Mutating an antibody Fv against the sulfur carrier protein ThiS

The starting design is an antibody Fv, modelled with its heavy and light chains spread across the strands, loops and C-terminal tail of bacterial ThiS.

Target sequence: MTTRLDSPLPQSPALDGEREIRLNGAPHRIPPSVGTLLQLVESVGCDPRAVAVEVNGAIVRRANLALTAVGAGDSVEIVRFVQGG

Starting design: VH: EVQLQESGPSLVKPSQTLSLTCSVTGDSSGLGYISWIRKFPGNKLEYMGYIDYDGETAYHPSLKSRISITRDTSKNQYYLQLNSVTTEDTATYYCASFFPHVWGAGTTVTVSS VL: DIVLTQSPATLSVTPGDSVSLSCRASQSVDNSVHWYQQKSHESPRLLIKYTSELASGIPSRFSGSGSGTDFTLSINSVETEDFGMYFCQQHSGDSTTFGGGTKLEIK

This is the structural model for those sequences.
């Protein structure tokens, strides 16, 4: 994810039904097919068992990812922890 | 506010198991996970692994055969075990989290005969 | 493994100077580059997350930038409380590594 909040570059118009969130500090567009945090985690290529997810400053536990909607304007952080170098 | 504090022995002999405790105080309701990180002499930092709120763990591949991270939720404590230590495990050990961002002050462990 | 090389190793400045600290990665990384400050006898403190996002409670004289292999922490008008160690961390994909640090000291 390479887009920053303070970038002067204009953002592309959203596609119909597409919503914009902040993901790990950058604007991120999600299609209508991504309605839950579980779907979001999977859509960015993450294993739900190997991440911690925070939405709008609150941890969402793994059991609740499929039960929690993601909507326009949400601030989401997904942090992967697997190995060090 | 949440605070983390490491504790354990400052001296461990080679081939023994290093055991450290991370005690969590304050409001830990938003704490997502605890990581263990160590700083070697010379300021090199190494991410050792983590345990999350569901008890899932992951470890640095070089440590995988001898590391264990566990917890006791009733005591709000997290534990690091590192088996079969050598002098190369001499370091300052930290527990930390990114959610919320917090690090303990660290505890220095020397491995020496 | 992704190696982070921080430079300079030591930076001596007078309060009021503006400085830039470099963190270079051995291969391209995403924006998951974070900066920490550690003063003597204190815990590390997060300054910048995701390359350029200022952490909560951090003064606006701190800023971050970069992409690919080259990342920078900038301090505009260094204050006396800013002296100490600065570490970068990358958390790209399946790895997490730290730089060797830059010591910011009074001239």
């Amino acid at each position: 994810m390479t887009t920053r909040l303070d970038s002067p570059l204009p953002q592309s118009p959203a596609l119909d039904g597409e919503r914009e969130i902040r993901l790990n500090g950058a604007p991120h567009r999600i299609p209508p097919s991504v309605g839950t945090l579980l779907q979001l985690v999977e859509s960015v290529g993450c294993d739900p068992r190997a991440v911690a997810v925070e939405v709008n400053g609150a941890i969402v536990r793994r059991a609740n990812l499929a039960l929690t909607a993601v909507g326009a304007g949400d601030s989401v952080e997904i942090v992967r922890f697997v190995q060090g170098g | 506010e949440v605070q983390l504090q490491e504790s354990g022995p400052s001296l461990v002999k080679p081939s023994q198991t290093l055991s450290l405790t991370c005690s969590v105080t304050g409001d830990s309701s938003g704490l997502g996970y605890i990581s263990w990180i160590r700083k070697f002499p010379g300021n090199k930092l190494e991410y050792m692994g983590y345990i999350d709120y569901d008890g899932e763990t992951a470890y640095h591949p070089s440590l995988k055969s001898r590391i264990s991270i566990t917890r006791d939720t009733s005591k709000n404590q997290y534990y690091l075990q590192l088996n079969s230590v050598t002098t190369e495990d001499t370091a300052t050990y930290y527990c930390a989290s990114f959610f919320p961002h917090v690090w303990g002050a660290g505890t220095t462990v020397t491995v020496s005969s | 493994d992704i190696v982070l090389t921080q430079s300079p190793a030591t930076l001596s400045v007078t309060p009021g100077d503006s400085v830039s600290l470099s963190c270079r990665a051995s291969q391209s990384v995403d924006n998951s580059v974070h900066w920490y400050q550690q003063k003597s006898h204190e815990s590390p403190r997060l300054l910048i997350k995701y390359t350029s996002e200022l952490a909560s409670g951090i003064p606006s004289r701190f800023s971050g930038s970069g992409s690919g292999t080259d990342f920078t922490l900038s301090i505009n008008s260094v204050e006396t409380e800013d002296f100490g160690m600065y570490f970068c961390q990358q958390h790209s994909g399946d790895s997490t590594t730290f730089g060797g640090g830059t010591k910011l000291e009074i001239k």

Binder residues carry the prefix H: (heavy) or L: (light), and unprefixed residues belong to the target. Numbering is sequential along each chain. All structures and changes in binding described here are computed, not measured in a laboratory.

At the outset, CDR-H2 forms salt bridges with Arg49 and Arg62. CDR-H3 lays H:Phe98 and H:Phe99 on a strand surface where hydrophobic Val79 sits near acidic Glu54 and Glu77. L:Lys49 and L:Tyr50 also engage Glu77, while CDR-L3 follows the tail from Arg80 to Gly85. Each variant is made from the best design so far, the incumbent, and compared with it.

1. H:Asp52, in CDR-H2, forms a salt bridge with Arg62. What follows from H:p.Asp52Gly? Predicted affinity is about the same, so the starting design remains the incumbent. The glycine makes no lasting contact, and H:His60 loses its hydrogen bond to the Gly84 backbone. H:Asp54 also pairs with Arg62, which may make this aspartate dispensable.

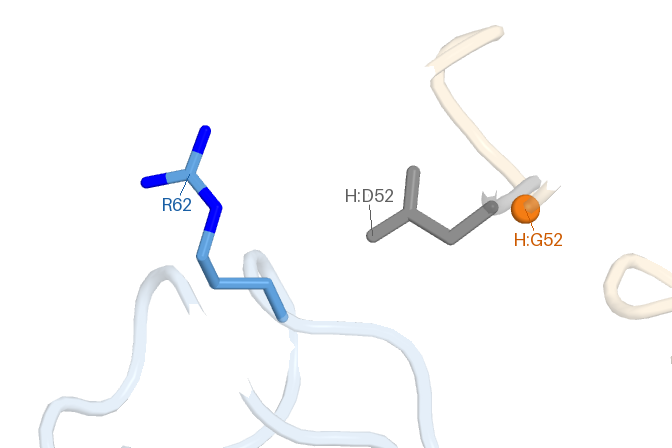
H:p.Asp52Gly beside Arg62, with the old side chain gray, the new one orange and target residues blue, as in all the close-ups. The close-ups each come from a single predicted structure, whose polar contacts are dashed; the text follows the consensus of the predictions, so the two can differ.

2. H:Tyr53 rests against Ile59 and Arg61 and hydrogen-bonds to the Arg62 backbone. L:Asn31 bonds to the Asn24 backbone, and L:Asp94 pairs backbone to backbone with Gln83. How does a variant with H:p.Tyr53Phe, L:p.Asn31Asp and L:p.Asp94Leu fare? It is a far poorer predicted binder and is discarded. No reliable pose emerges, so new contacts cannot be read. Losing the tyrosine hydroxyl or the asparagine amide could cost hydrogen bonds, but no single mutation can be blamed.

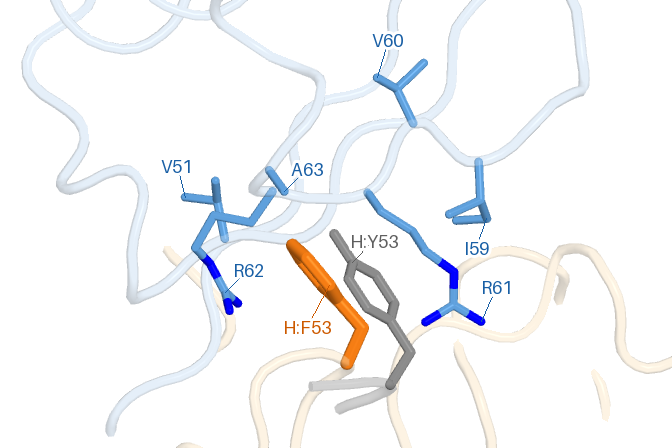
H:p.Tyr53Phe laid onto the earlier design's pose, with Ile59, Arg61, Arg62 and their neighbours.

3. H:Tyr33, in CDR-H1, lies against Ala52 and Phe81. What if H:p.Tyr33Ser joins H:p.Tyr53Phe and L:p.Asn31Asp, at the positions facing Arg62 and Asn24? The modelled interface deteriorates sharply, again without a dependable pose. The two mutations shared with the previous variant come under suspicion, though neither is tested alone, and serine also gives up an aromatic surface.

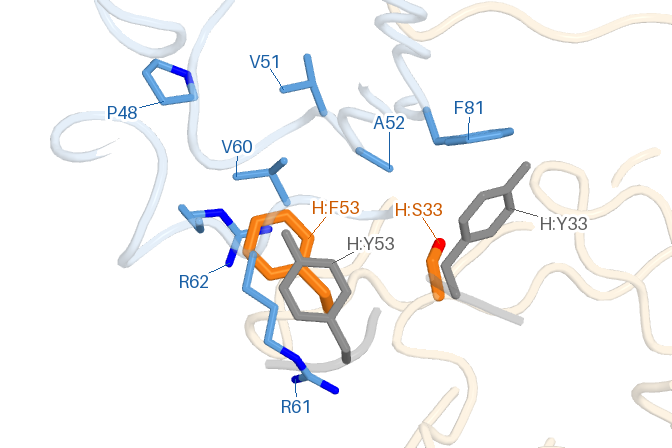
H:p.Tyr53Phe and H:p.Tyr33Ser laid onto the earlier design's pose, near Ala52, Arg61, Arg62 and Phe81.

4. L:Gly93, in CDR-L3, only grazes Arg80. What does L:p.Gly93Asp do? It is predicted to be tolerated, with no clear gain, and the incumbent stays. The new residue lies against Arg80 and hydrogen-bonds to it through its own backbone, without forming a salt bridge. Contacts lost at Ala52, Gln83 and Gly84 may offset this.

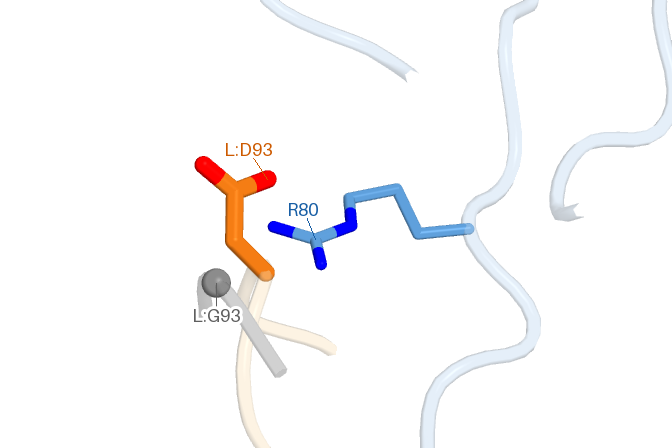
L:p.Gly93Asp next to Arg80.

5. H:Tyr59, in CDR-H2, has only a glancing contact with Gln83. How does H:p.Tyr59Arg compare? The variant scores level with the incumbent and is not kept. Arginine is just as marginal a contact, suggesting that this position contributes little. The loss of H:Tyr53's contact with Ile59 and H:His60's bond to Gly84 has no evident net cost.

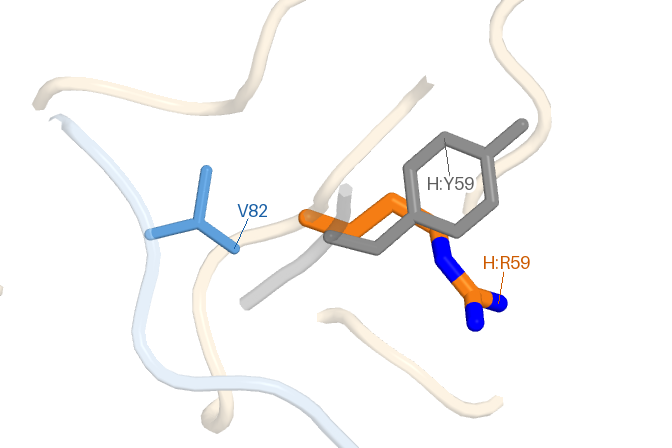
H:p.Tyr59Arg with Val82.

6. H:Asp54 pairs with Arg62, H:Phe98 covers Val79, and L:Asp94 bonds to the Gln83 backbone. What comes of combining H:p.Asp54Tyr, H:p.Phe98Asn and L:p.Asp94Gln? Predicted affinity is lower, and the variant is dropped. Its placement is too uncertain to show contacts. Removing both a complementary charge and a hydrophobic ring is a plausible cause, but the effects cannot be separated.

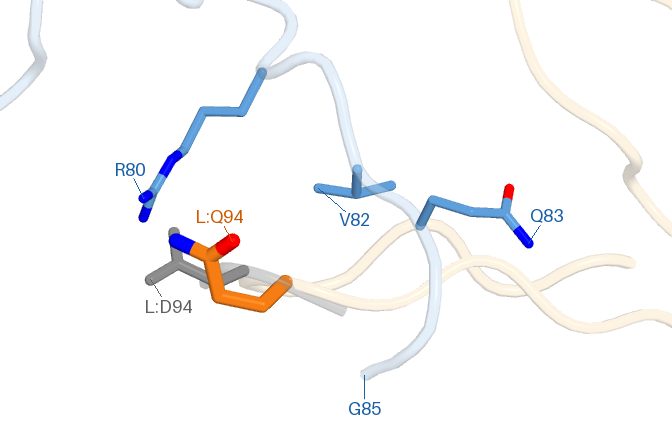
L:p.Asp94Gln near Arg80, Val82, Gln83 and Gly85.

7. H:Tyr50, in CDR-H2, leans on Phe81 and hydrogen-bonds to its backbone. What is the effect of H:p.Tyr50Asn? This variant is a better predicted binder and becomes the incumbent. Asparagine merely brushes Phe81 and Val82, while H:His60 and H:Pro61 lose contacts with Gly84 and Gln83. These losses do not explain the gain, although a smaller side chain might leave the tail more room to settle.

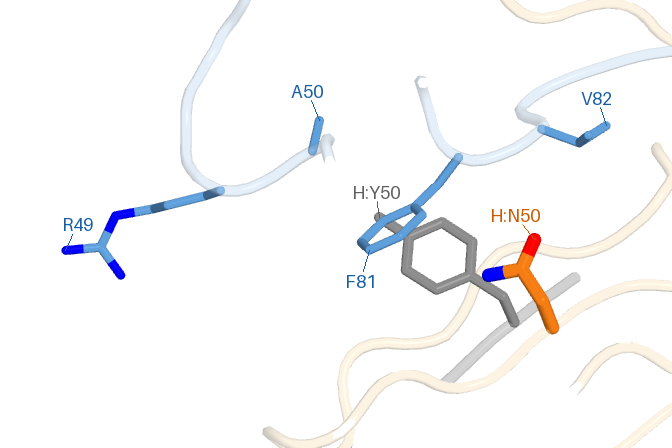
H:p.Tyr50Asn among Arg49, Ala50, Phe81 and Val82.

8. H:Asp54 still pairs with Arg62 and H:Phe98 still covers Val79, whereas L:Thr96 now has no stable contact. Where do H:p.Asp54Glu, H:p.Phe98Gly and L:p.Thr96Tyr lead? Together they are predicted to be very damaging, and no trustworthy pose is found. Glutamate keeps the charge, so the missing ring at H:98 or the added bulk at L:96 seems the likelier cause, though neither is isolated.

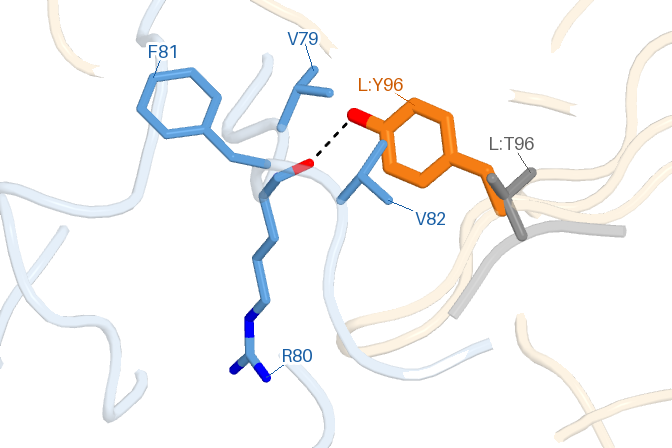
L:p.Thr96Tyr beside the stretch from Val79 to Val82.

9. L:Asp30, in CDR-L1, makes no persistent contact with the target. What happens with L:p.Asp30Ser? The variant scores far below the incumbent and is rejected. Serine makes no persistent contact either, so the contacts offer no explanation. The aspartate may act indirectly, through loop shape or overall charge.

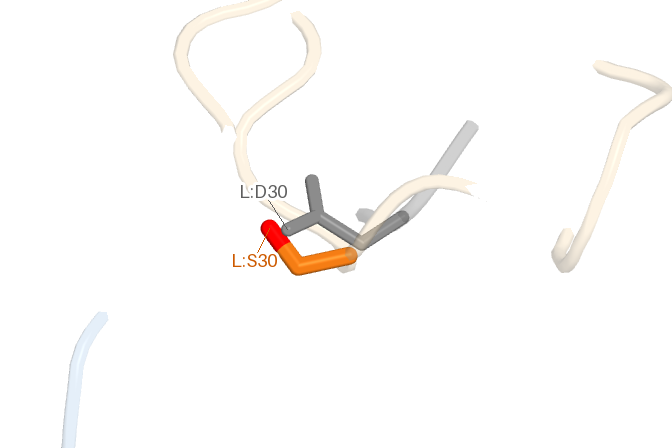
L:p.Asp30Ser, with no target residue close enough to be drawn.

10. H:Gly32, in CDR-H1, is just within reach of Ile59. How does the design respond to H:p.Gly32Val? The modelled interface deteriorates, and glycine stays. Valine finds no steady partner, L:Tyr50 loses its hydrogen bond to Glu77, and L:Glu53 comes close to that same acid, where like charges repel. A branched side chain may distort the loop enough to disturb the fit farther away.

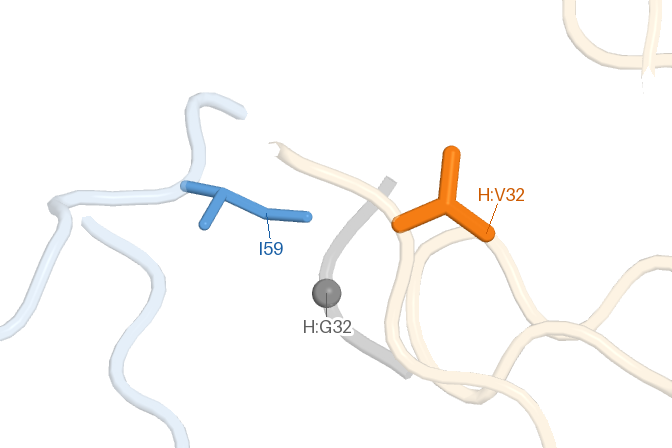
H:p.Gly32Val near Ile59.

11. H:Gly30 skims Ile59, H:Phe98 covers Val79, and H:Phe99 spreads over Ala52, Glu54, Ile59, Glu77 and Val79. What do H:p.Gly30Asn, H:p.Phe98Tyr and H:p.Phe99Ser do together? Predicted affinity is much higher, and this variant is the new incumbent. H:Asn30 hydrogen-bonds to the backbone of Gly57 and Ile59 and nestles against Ala58 and Ile59. H:Tyr98 contacts Glu54, Ile59 and Val79 and bonds to Glu77, while H:Ser99 bonds to Glu54 and touches Ile59. Contacts with the tail also grow. Hydroxyls probably suit these acids better than bare phenyl rings do, but the credit belongs to the set.

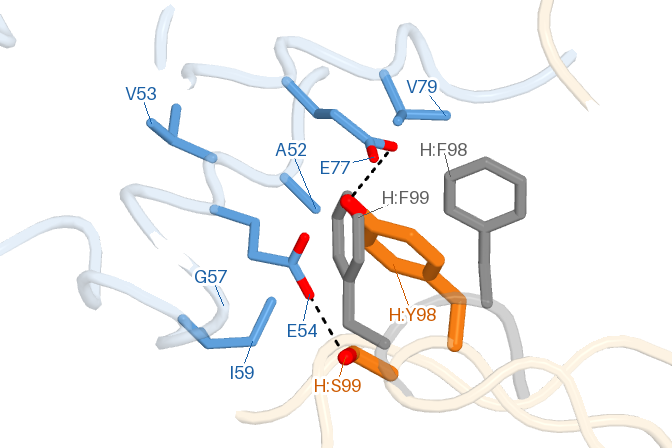
H:p.Phe99Ser and H:p.Phe98Tyr facing Glu54, Ile59, Glu77 and Val79.

12. H:Tyr53 lies along Ile59, Arg61 and Arg62, while H:Tyr98 and H:Ser99 bond to Glu77 and Glu54 respectively. What is the result of H:p.Tyr53Gln, H:p.Tyr98Leu and H:p.Ser99Tyr? The variant is a much poorer predicted binder and is set aside. H:Gln53 keeps the bond to the Arg62 backbone but rests only on Arg61, and H:Leu98 touches only Ile59. H:Tyr99 takes over Glu77 and Val79 but does not bond to Glu54. That missing bond and the thinner packing may both contribute.

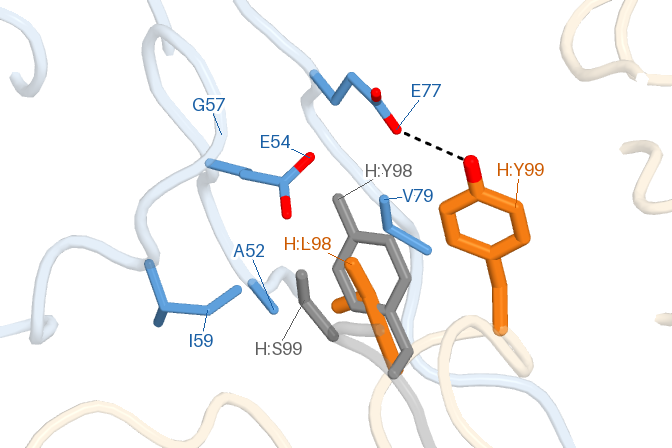
H:p.Tyr98Leu and H:p.Ser99Tyr with Glu54, Ile59, Glu77 and Val79.

13. H:Tyr98 spans Glu54, Ile59 and Val79 and bonds to Glu77. What does H:p.Tyr98Val do by itself? Predicted affinity is lower, so tyrosine is retained. Valine reaches only Val79. This single mutation suggests that hydrophobic contact there is not the whole story, and that the ring's reach, its hydroxyl or both matter.

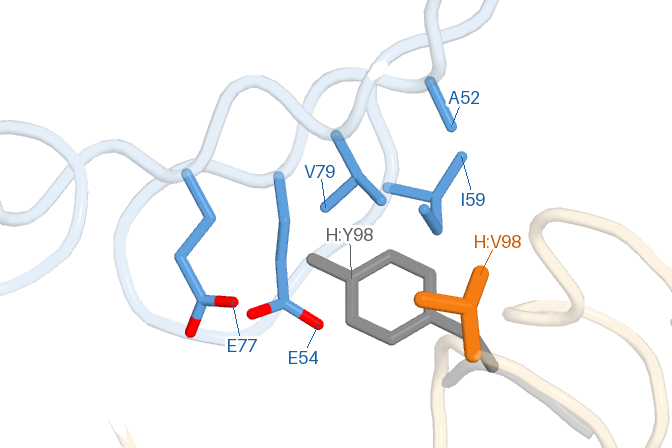
H:p.Tyr98Val amid Ala52, Glu54, Ile59, Glu77 and Val79.

14. H:Ser99 bonds to Glu54, L:Tyr50 lies over Asn24 and Gly25 and bonds to Glu77, and L:Gly93 grazes Arg80. How do H:p.Ser99Asp, L:p.Tyr50His and L:p.Gly93Leu play out? The variant scores far below the incumbent and is not carried forward. The pose shifts, with H:Asp99 close against Glu54 and H:Tyr98 losing Glu54 and Ile59. L:His50 keeps Gly25 and Glu77 but loses Asn24, while L:Leu93 touches Cys46 and bonds through its backbone to Arg80. Repulsion between H:Asp99 and Glu54 is a likely contributor, though it is not tested alone.

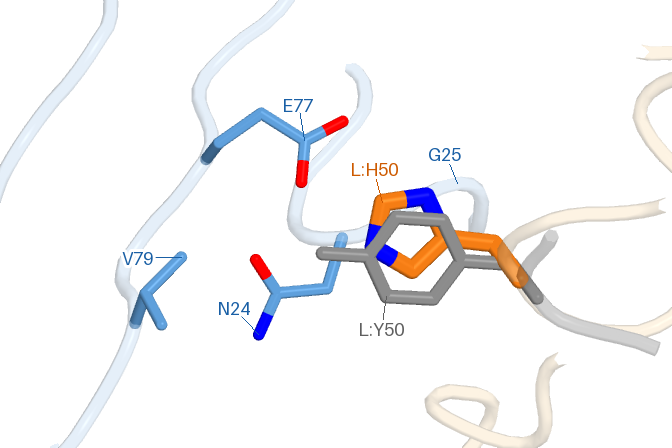
L:p.Tyr50His near Asn24, Gly25, Glu77 and Val79.

15. L:Ser95, in CDR-L3, makes only faint contact with Gly84 and Gly85. What does L:p.Ser95Leu bring? It is predicted to be advantageous and is adopted. Leucine settles against Val82, H:Tyr47 meets Phe81, and H:Tyr33 gains hydrogen bonds to the backbone of Ala52 and Val79. Some contacts with Ile59, Phe81 and Gln83 lapse elsewhere. A hydrophobic partner for Val82 probably helps seat the tail between the two chains.

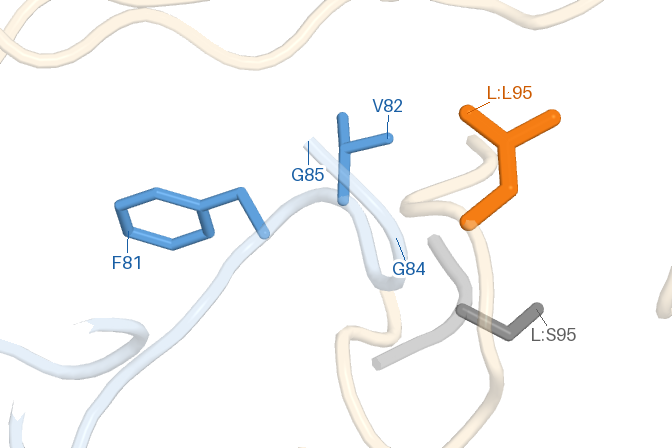
L:p.Ser95Leu with Phe81, Val82, Gly84 and Gly85.

This last variant is the best overall and a far better predicted binder than the start, with an interface modelled with confidence. It carries H:p.Gly30Asn, H:p.Tyr50Asn, H:p.Phe98Tyr, H:p.Phe99Ser and L:p.Ser95Leu.

Final design: VH: EVQLQESGPSLVKPSQTLSLTCSVTGDSSNLGYISWIRKFPGNKLEYMGNIDYDGETAYHPSLKSRISITRDTSKNQYYLQLNSVTTEDTATYYCASYSPHVWGAGTTVTVSS VL: DIVLTQSPATLSVTPGDSVSLSCRASQSVDNSVHWYQQKSHESPRLLIKYTSELASGIPSRFSGSGSGTDFTLSINSVETEDFGMYFCQQHSGDLTTFGGGTKLEIK

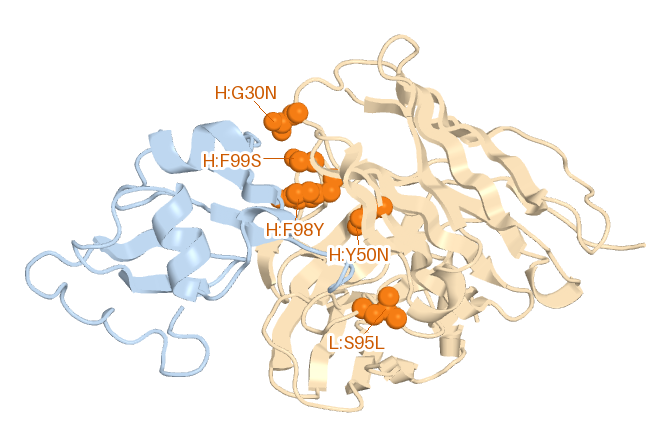
The final complex, with the target pale blue, the binder pale orange and side chains that differ from the start as orange spheres.

The predictions favor a binder that gives Glu54 and Glu77 hydrogen-bond donors while covering the hydrophobic surface beside them. Tyrosine at H:98 does both, and it comes with serine at H:99 and an asparagine at H:30 that holds the backbone of Gly57 and Ile59. L:Lys49 and L:Tyr50 complete the setting around Glu77. Toward the tail, the predictions favor leucine at L:95 for Val82 and asparagine over tyrosine at H:50, with H:Tyr33, H:Tyr47 and L:His91 around Phe81. At the edges, H:Tyr53 and the CDR-H2 aspartates meet Arg62, although H:Asp52 appears dispensable in the starting design, while L:Asn31 holds Asn24 and L:Glu53 pairs with Arg22.

The predictions argue against valine at H:32 or H:98 and against serine in place of L:Asp30, despite its lack of contacts. On the weaker evidence of combined mutations, they also disfavor an acid facing Glu54, other losses of the ring at H:98, and replacing H:Tyr53 or L:Asn31.